The target is a cysteine-rich CPCC domain-containing protein from Bacillaceae, and the sequence used here may be a single domain of it. The site considered is made mostly of loops, where acidic side chains lie among aromatic and other nonpolar ones.

Target sequence: MLKDVCDCEFTNSFKLEADFVADPIWCNICGWNLDIDDFPLTDNLKDELYQWTKQYKKIPINEHNEIGQNLTGKVQEELGTEYRIILIPDK

The binder was a nanobody (VHH), starting from this sequence: QLQLVESGGGLVQAGGSLRLSCTASGSFYMMGWFRQGPGKEREFVASIRWNRDSQYYVDSVKGRFTISRDNAKNTLYLQMNSLKSEDTAVYYCAARTDRRTRGQTHWGKGTRVTVSS

Modelled complex:
């Protein structure tokens, strides 16, 4: 169902990871940054993900990781069980 | 404007080695190598994330291929060892110049690698 989100062959494995100014979703196979707008997520969840990215290195690490874990669960729920979404926490 | 120029392809016997280079004319965030074999779709080979020491490889090349970079020369390398006939392909350098939302992926014109038995 998700096609053309990555230049890899078909992938169903993604990771959430914050970095400066980058969208927070990455391919778990090739490591490339992906466009959140290519994913069938609600606008509200996309807004939360963008805010989480903007908070990177601006709030305590533990708080940021906890928010990230919650958002990873929401992304997993919206995409369904055929996809695997994991959090890469900040250290 | 980002331009990517690949070099280093050629004809090599199985078991041999080649080193591919890709020189970029601009700034980039992420670079990698893809390849397209005869009658096949383009496939991922290796990539490197410029702001971290993160390297990715397709399983079929792990332990044989090494991706690296030289920031001073703005150049990406792919060291290919223990080459096999199934590595025969046109190898494309790919780069993304923007960390924001989705930058357009830029592709080189490719360099041909032929592995003979």
């Amino acid at each position: 169902m998700l096609k053309d989100v990555c230049d890899c062959e078909f992938t169903n494995s993604f990771k959430l990871e914050a970095d400066f100014v980058a969208d927070p979703i990455w391919c778990n196979i090739c490591g490339w940054n992906l466009d959140i707008d290519d994913f069938p997520l609600t606008d509200n969840l996309k807004d939360e993900l963008y805010q989480w990215t903007k908070q990177y290195k601006k709030i305590p690490i533990n708080e940021h990781n906890e928010i990230g874990q919650n958002l990873t669960g929401k992304v997993q729920e919206e995409l369904g069980t055929e996809y695997r979404i994991i959090l890469i926490p900040d250290k | 404007q980002l331009q990517l120029v690949e070099s280093g392809g050629g004809l090599v016997q199985a078991g041999g080695s080649l080193r591919l280079s890709c020189t970029a004319s601009g700034s980039f965030y992420m670079m990698g190598w893809f390849r397209q074999g005869p009658g096949k779709e383009r496939e991922f080979v290796a990539s490197i994330r410029w702001n971290r020491d993160s390297q990715y490889y397709v399983d079929s090349v792990k332990g044989r291929f090494t991706i690296s970079r030289d920031n001073a020369k703005n150049t990406l390398y792919l060291q290919m060892n223990s080459l096999k006939s199934e590595d025969t392909a046109v190898y494309y350098c790919a780069a993304r110049t923007d960390r924001r939302t989705r930058g357009q992926t830029h592709w080189g014109k490719g360099t041909r690698v032929t592995v003979s038995s």

All structures and changes in binding described here were predicted by computer, and none was measured. At each step, a script introduced several mutations into the reference, meaning the best design so far. Because mutations came in groups, the contacts can suggest a reason for an outcome but cannot pin it on one residue.

Step 1 introduced Arg96Lys + Thr101Ile + Arg102Lys + Thr105Ala, which was detrimental to predicted binding. The mutations exchanged one basic side chain for another and removed threonine hydroxyls. Neither the starting nanobody nor this variant could be placed reliably on the target, so contacts cannot explain the difference. The starting design remained the reference.

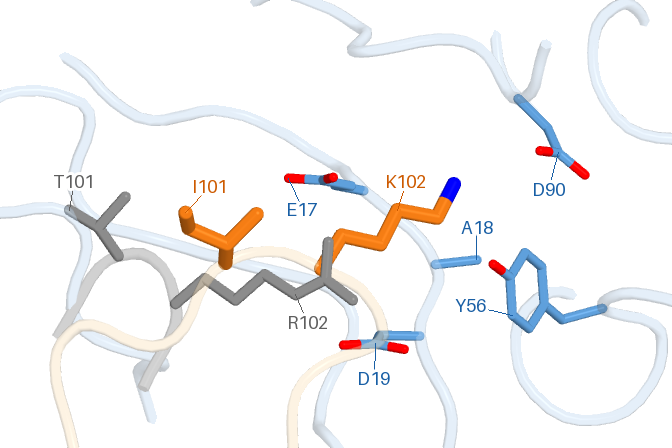
Arg102Lys and Thr101Ile near target Glu17, Asp19 and Tyr56, with the old binder overlaid on the new pose, old side chains in gray, new ones in orange and target residues in blue. In every panel, a dashed line is a polar contact in that particular model; the description keeps to bonds found in a majority of the models.

In step 2, with Tyr29Ile + Met30Asn + Gly103Thr + Thr105Gln, predicted binding improved greatly. The nanobody now took up a well-defined position. Its Ile29 nestled against target Ala22, Trp26 and Asn33, a good setting for a compact hydrophobic side chain. Its Asn30 hydrogen-bonded to the backbone of target Gly31 and Asn33 and lay against target Trp32. Binder Gln105 both touched and hydrogen-bonded to that tryptophan, while Thr103 had no consistent partner. Amides can rest against a ring while satisfying nearby polar groups, which may be why they suited this loop. The variant became the reference.

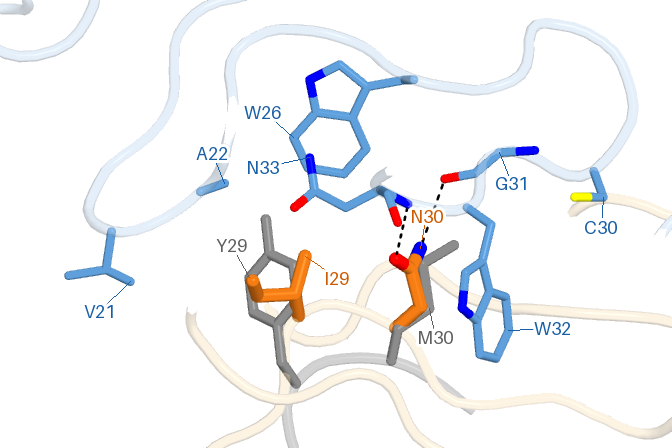
Tyr29Ile and Met30Asn beside target Ala22, Trp26, Gly31, Trp32 and Asn33.

In step 3, computed binding by the Ile29Val + Gly32Asn + Arg96Ser + Asp98Glu variant trailed far behind that of the reference, and no reliable pose emerged. Binder Arg96 had stretched along target Trp32, Asn33 and Leu34, hydrogen-bonding to the backbone there, and serine was probably too short to replace it. Valine also trimmed the hydrophobic side chain at binder position 29, while asparagine added bulk near target Trp32.

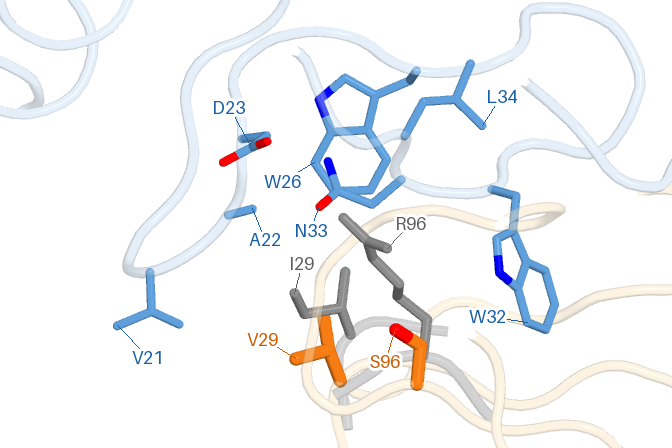
Arg96Ser and Ile29Val overlaid on the earlier pose, with target Ala22, Trp26, Trp32 and Asn33.

With Ser47Tyr + Arg49Leu + Tyr56Leu + Asp98Leu in place at step 4, predicted binding fell sharply, and the nanobody's placement became uncertain. In the reference, binder Arg49 formed salt bridges with target Glu17 and Asp19, binder Tyr56 hydrogen-bonded to target Lys15, and binder Ser47 to the backbone of target Cys30. Leucine side chains cannot make such polar contacts, and tyrosine may have been too large for the serine's space.

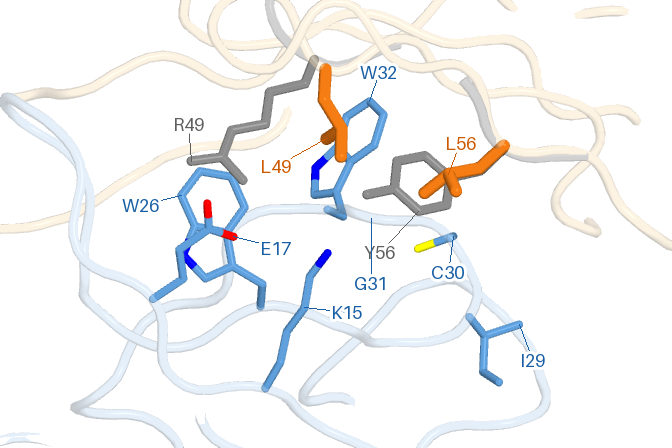
Arg49Leu and Tyr56Leu overlaid on the earlier pose, with target Lys15, Glu17, Trp26 and Cys30.

Step 5, Gly32Ile + Ser47Thr + Ala95Val + Arg96Ala, was strongly detrimental as far as modelled binding went, leaving no dependable pose. All the replaced residues had bordered target Trp32, although binder Gly32 and Ala95 only grazed it. Branched side chains may have crowded the ring's surroundings, just as alanine removed the arginine's reach to the target backbone.

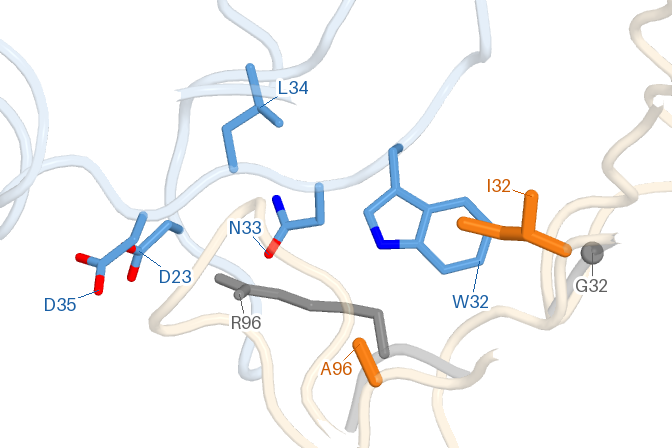
Arg96Ala and Gly32Ile overlaid on the earlier pose, with target Asp23, Trp32, Asn33 and Leu34.

Predicted binding with Ile29Thr + Gly32Ala + Arg52Tyr + Asp98Met, step 6, worsened greatly, and the complex was no longer well defined. Binder Arg52 had paired with target Glu17 and Asp19 and hydrogen-bonded to target Tyr56. A neutral replacement gave up that charge pairing, while threonine brought a hydroxyl to the position facing nonpolar target Ala22 and Trp26. Either change could have contributed.

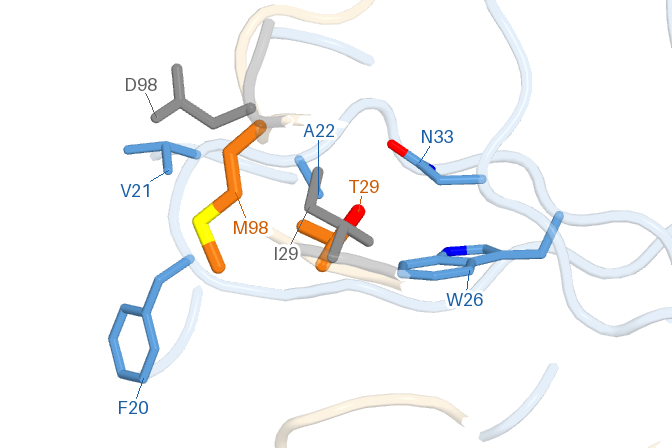
Ile29Thr and Asp98Met with target Val21, Ala22, Trp26 and Asn33.

In step 7, computed binding by the Trp50Phe + Arg99Tyr + Thr101Gly + Gln104Glu variant surpassed that of the reference. None of the new residues kept a consistent hold on the target. Binder Arg99 had even formed a salt bridge with target Asp23 and touched target Tyr50, and those contacts disappeared.

Elsewhere, however, binder Arg96 took up a salt bridge with target Asp23, and binder Asn51 settled against target Asp19. The benefit may therefore have been indirect, arising from a rearrangement of the binding loops. It came even though binder Glu43 moved near the similarly charged target Glu9 and binder Arg52 lost its hydrogen bond to target Tyr56. These mutations were carried forward in the new reference.

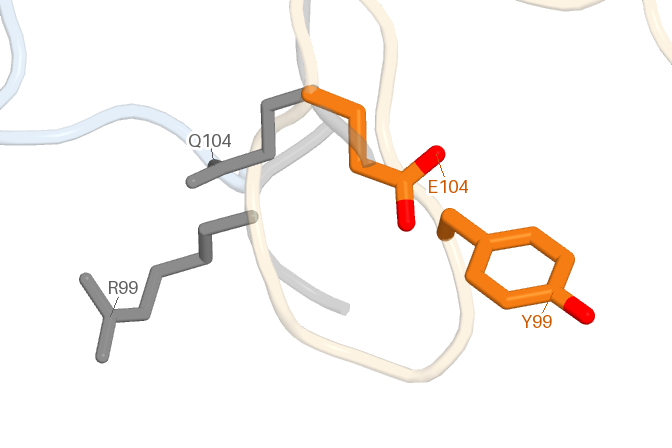
Arg99Tyr and Gln104Glu, with the old binder overlaid on the new pose and no target residue near enough to draw.

With Ile29Phe + Asn30His + Gly32Ile + Asp98Asn in place at step 8, predicted binding fell steeply. The pose shifted, and binder Asn98 found hydrogen bonds to target Asp23 and Asn33. But binder Phe29 lost the isoleucine's contacts, and His30 leaned on target Trp26 without the asparagine's backbone hydrogen bonds. Binder Phe34 and Phe44 also parted from target Asp7 and Cys8, respectively. The new contacts apparently did not repay the loss of the old fit.

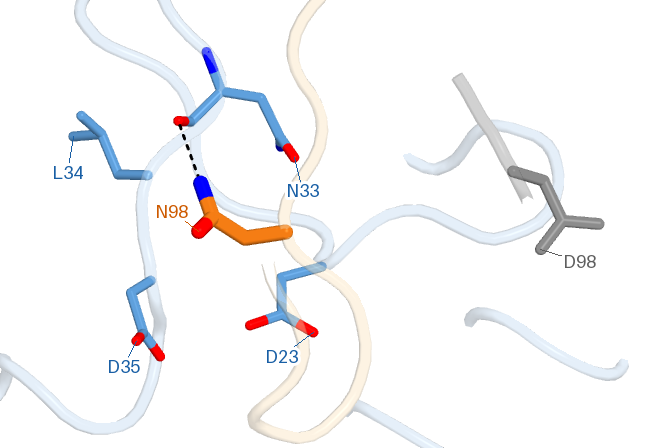
Asp98Asn with target Asp23, Asn33, Leu34 and Asp35, the old binder overlaid on the new pose.

Step 9, Ile29Leu + Arg52Asp + Asp98Leu + Glu104Tyr, was detrimental to predicted binding. Reversing the charge at binder position 52 replaced salt bridges to target Glu17 and Asp19 with a likely repulsion from Glu17. Binder Leu29, though the same size as isoleucine, no longer met target Trp26. Binder Leu98 preserved the contact with target Val21, but binder Arg96 lost its salt bridge to target Asp23.

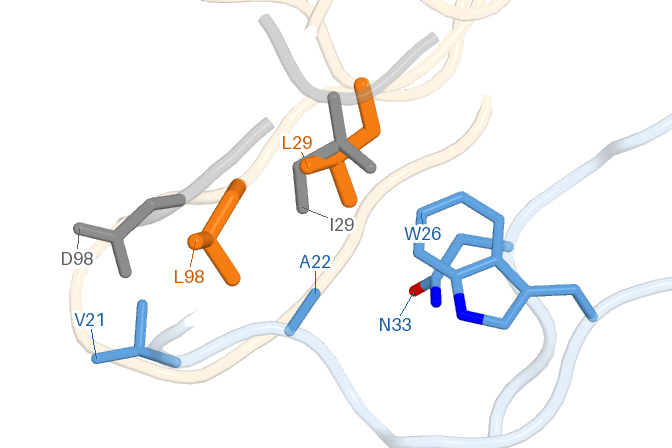
Ile29Leu and Asp98Leu beside target Val21, Ala22, Trp26 and Asn33.

In step 10, modelled binding with Ile29Leu + Ala95Leu + Arg96Lys + Thr103Val worsened. Binder Leu29 again missed target Trp26, and binder Val103 only brushed target Ala22, where threonine had come to rest. Binder Lys96 still lay along target Trp32 and hydrogen-bonded to the Asn33 backbone, but made no salt bridge to target Asp23. This suggests that arginine's longer reach and broad charged tip mattered beyond the charge alone.

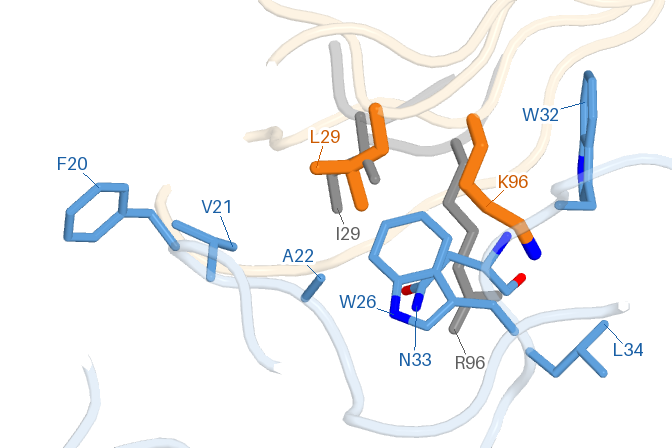
Arg96Lys and Ile29Leu with target Ala22, Trp26, Trp32 and Asn33.

Predicted binding by the Ser47Trp + Arg52Lys + Tyr56Phe + Ala94Leu variant of step 11 lagged far behind that of the reference, with no trustworthy placement. Binder Ser47 and Ala94 had both sat directly against target Trp32, so enlarging them plausibly took away its room. The serine hydroxyl that had bonded to the backbone of target Cys30 was also gone. Any cost of the milder mutations at binder positions 52 and 56 could not be separated out.

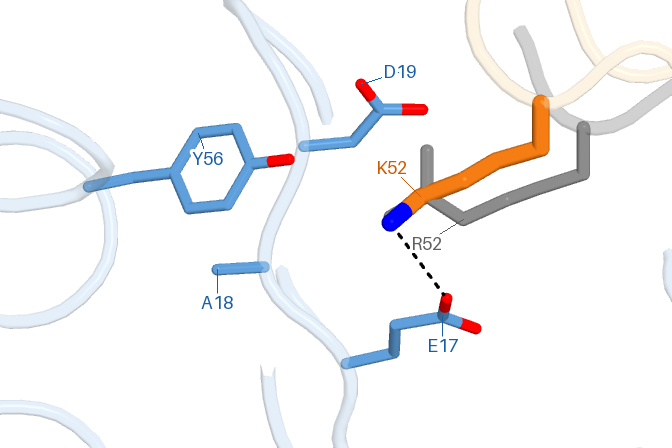
Arg52Lys with target Glu17, Ala18, Asp19 and Tyr56.

With Met31Val + Ser47Thr + Ala95Ser + Arg96Tyr in place at step 12, computed binding dropped sharply, and the pose became unreliable. Binder Met31 and Ala95 had only skimmed target Trp32, so the other positions offer the more direct explanation. Tyrosine could not reproduce the salt bridge from binder Arg96 to target Asp23, and threonine's extra methyl may have disturbed the close fit beside target Cys30 and Trp32.

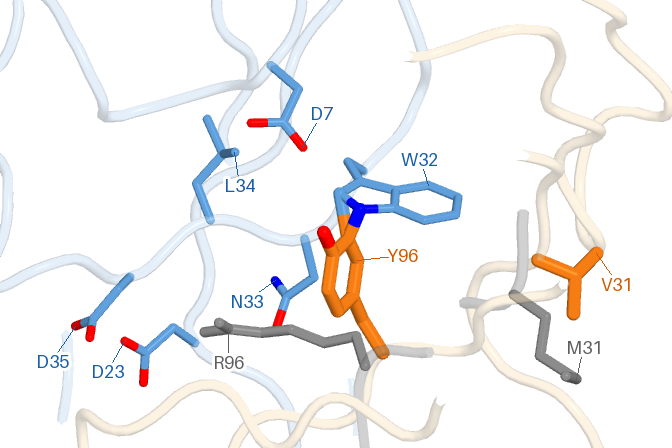
Arg96Tyr and Met31Val with target Asp7, Asp23, Trp32 and Asn33.

Step 13, Gly32Ile + Arg52His + Tyr56Phe + Arg96Lys, was highly detrimental to predicted binding and gave no clear pose. Histidine is shorter than arginine and mostly uncharged, making it a poorer partner for target Glu17 and Asp19. Binder Lys96 had already missed target Asp23 in step 10. Weaker charge pairing at both places, with extra bulk near target Trp32, may have added up.

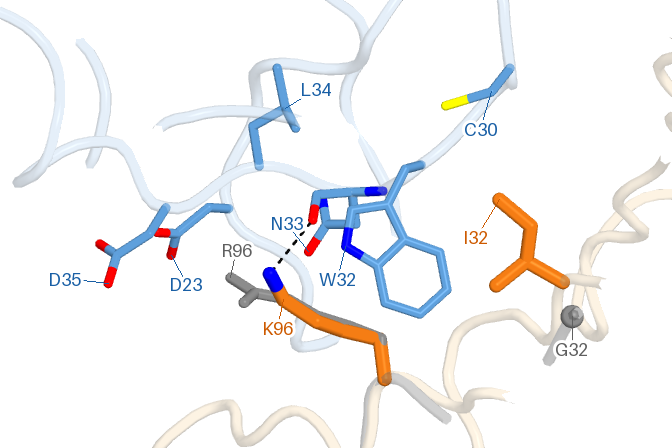
Arg96Lys and Gly32Ile with target Asp23, Cys30, Trp32 and Asn33.

In step 14, binding with Arg52Asp + Gln55Thr + Asp98Leu + Gln105Ala was predicted to worsen. Binder Asp52 disengaged from target Glu17 and Asp19, and binder Ala105 lost the glutamine's hold on target Trp32. As in step 9, which shared Arg52Asp and Asp98Leu, binder Arg96 lost its salt bridge to target Asp23. A new bridge from binder Arg102 to target Asp38 apparently did not make up the difference.

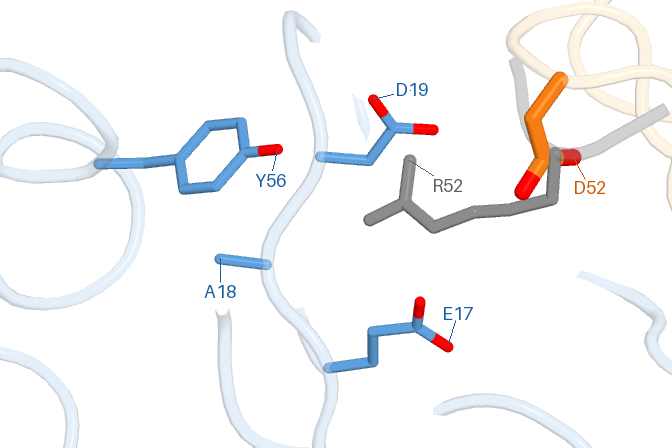
Arg52Asp with target Glu17, Ala18, Asp19 and Tyr56.

Modelled binding by the Asn51Thr + Ala95Gly + Arg96Trp + Gln105Arg variant of step 15 fell far short of that of the reference. Binder Thr51 kept the contacts with target Asp19. Binder Trp96 still covered target Trp32 and Asn33, but without the arginine's salt bridge or backbone hydrogen bond. Binder Arg105 turned away from target Trp32 toward target Asp7 and the Val5 backbone. Covering the Trp32 loop seemed a poor substitute for bonding to it.

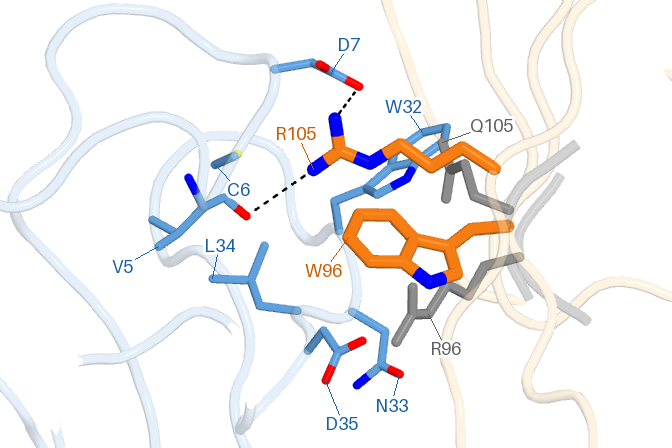
Arg96Trp and Gln105Arg with target Val5, Asp7, Trp32 and Asn33.

With Ile29Val + Gly32Arg + Ala95Ile + Arg102Lys in place at step 16, predicted binding fell greatly. Binder Val29 retained the isoleucine's partners, and binder Arg32 gained a salt bridge to target Asp7. However, binder Arg42 lost its own bridge to that aspartate, and binder Phe34 lost contact with target Trp32. The long new arginine may have displaced existing interactions, illustrating why a new salt bridge need not be a net gain.

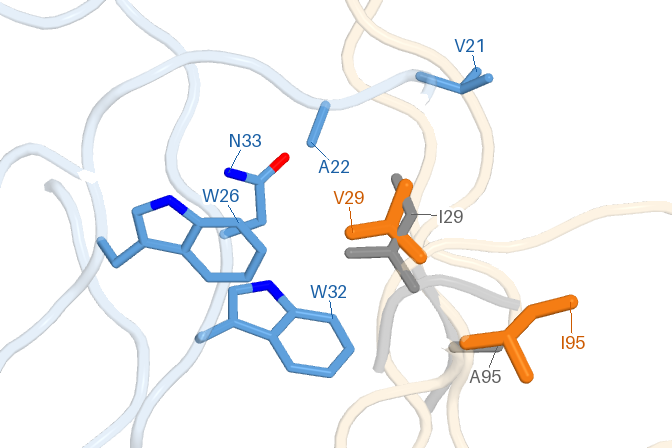
Ile29Val and Ala95Ile with target Ala22, Trp26, Trp32 and Asn33.

Step 17, Asn30Leu + Arg49Ala + Arg52Lys + Tyr56Thr, was severely detrimental to computed binding, and the nanobody could not be positioned with confidence. Leucine lacked the amide through which binder Asn30 had held the target backbone. Both arginines facing target Glu17 and Asp19 were replaced, and the binder ring that had lain over target Cys30 and Gly31 was removed. Several parts of the interface probably weakened together.

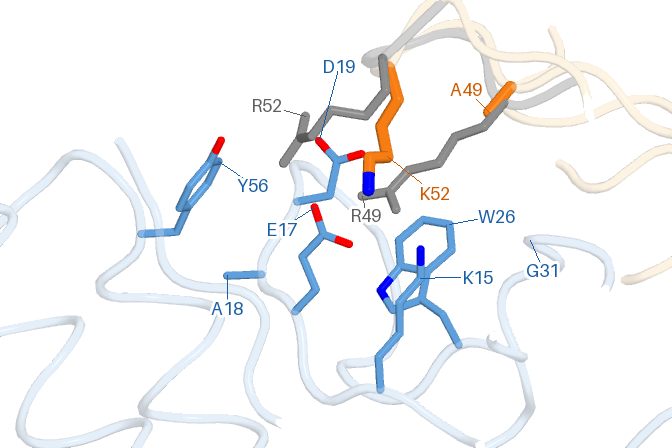
Arg52Lys and Arg49Ala overlaid on the earlier pose, with target Lys15, Glu17, Asp19 and Trp26.

In step 18, predicted binding with Arg49Asn + Arg52Tyr + Arg96Asn + Thr103Glu worsened greatly. Binder Tyr52 and Asn96 preserved hydrogen bonds to the backbone of target Ala18 and Asn33, respectively, but the salt bridges to target Glu17, Asp19 and Asp23 vanished. Binder Glu103 also put a negative charge near target Asp23 and Asp35. A poorer charge match with this acidic surface is the likely explanation.

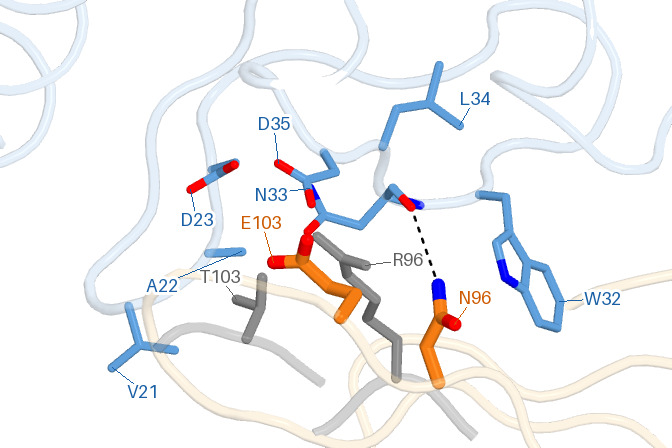
Arg96Asn and Thr103Glu with target Asp23, Trp32, Asn33 and Asp35.

The best design overall was the reference established in step 7, which combined Tyr29Ile + Met30Asn + Gly103Thr + Thr105Gln with Trp50Phe + Arg99Tyr + Thr101Gly + Gln104Glu. Its interface was modelled with confidence, and it was predicted to bind far better than the starting nanobody.

Final sequence: QLQLVESGGGLVQAGGSLRLSCTASGSFINMGWFRQGPGKEREFVASIRFNRDSQYYVDSVKGRFTISRDNAKNTLYLQMNSLKSEDTAVYYCAARTDYRGRTEQHWGKGTRVTVSS

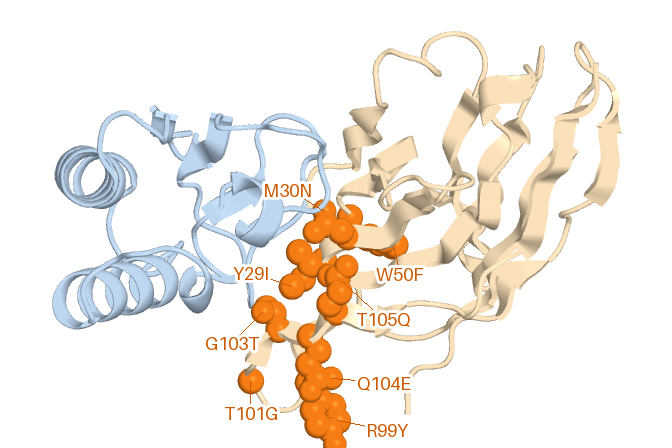
The whole final complex, with the target in pale blue, the binder in pale orange and side chains that differ from the start as orange spheres.

The predictions favor a binder that surrounds target Trp32 and hydrogen-bonds to the neighboring backbone. On the nanobody, that means amides at positions 30 and 105, arginine at 96, and small residues at 32, 47 and 94 to leave the ring room. Around this center, binder Ile29 fits against target Ala22 and Trp26, while the binder's aromatic Phe34, Phe44, Tyr56 and Trp107 cover the surface around target Asp7, Cys8, Cys30 and Gly31.

They also favor arginines opposite the target's acids: binder Arg49 and Arg52 for target Glu17 and Asp19, binder Arg96 for target Asp23, and binder Arg42 for target Asp7. Binder positions 50, 99, 101 and 104 had room for change, at least as a group.

The changes to avoid, as inferred from these grouped mutations, are added bulk at binder positions 32 and 47, acidic residues at 52 or 103, and replacement of the arginines at 49, 52 and 96. Even close substitutes, such as lysine at 96 or leucine at 29, gave up contacts in the models, and variants that traded established interactions around target Trp32 for new ones were predicted to bind less well.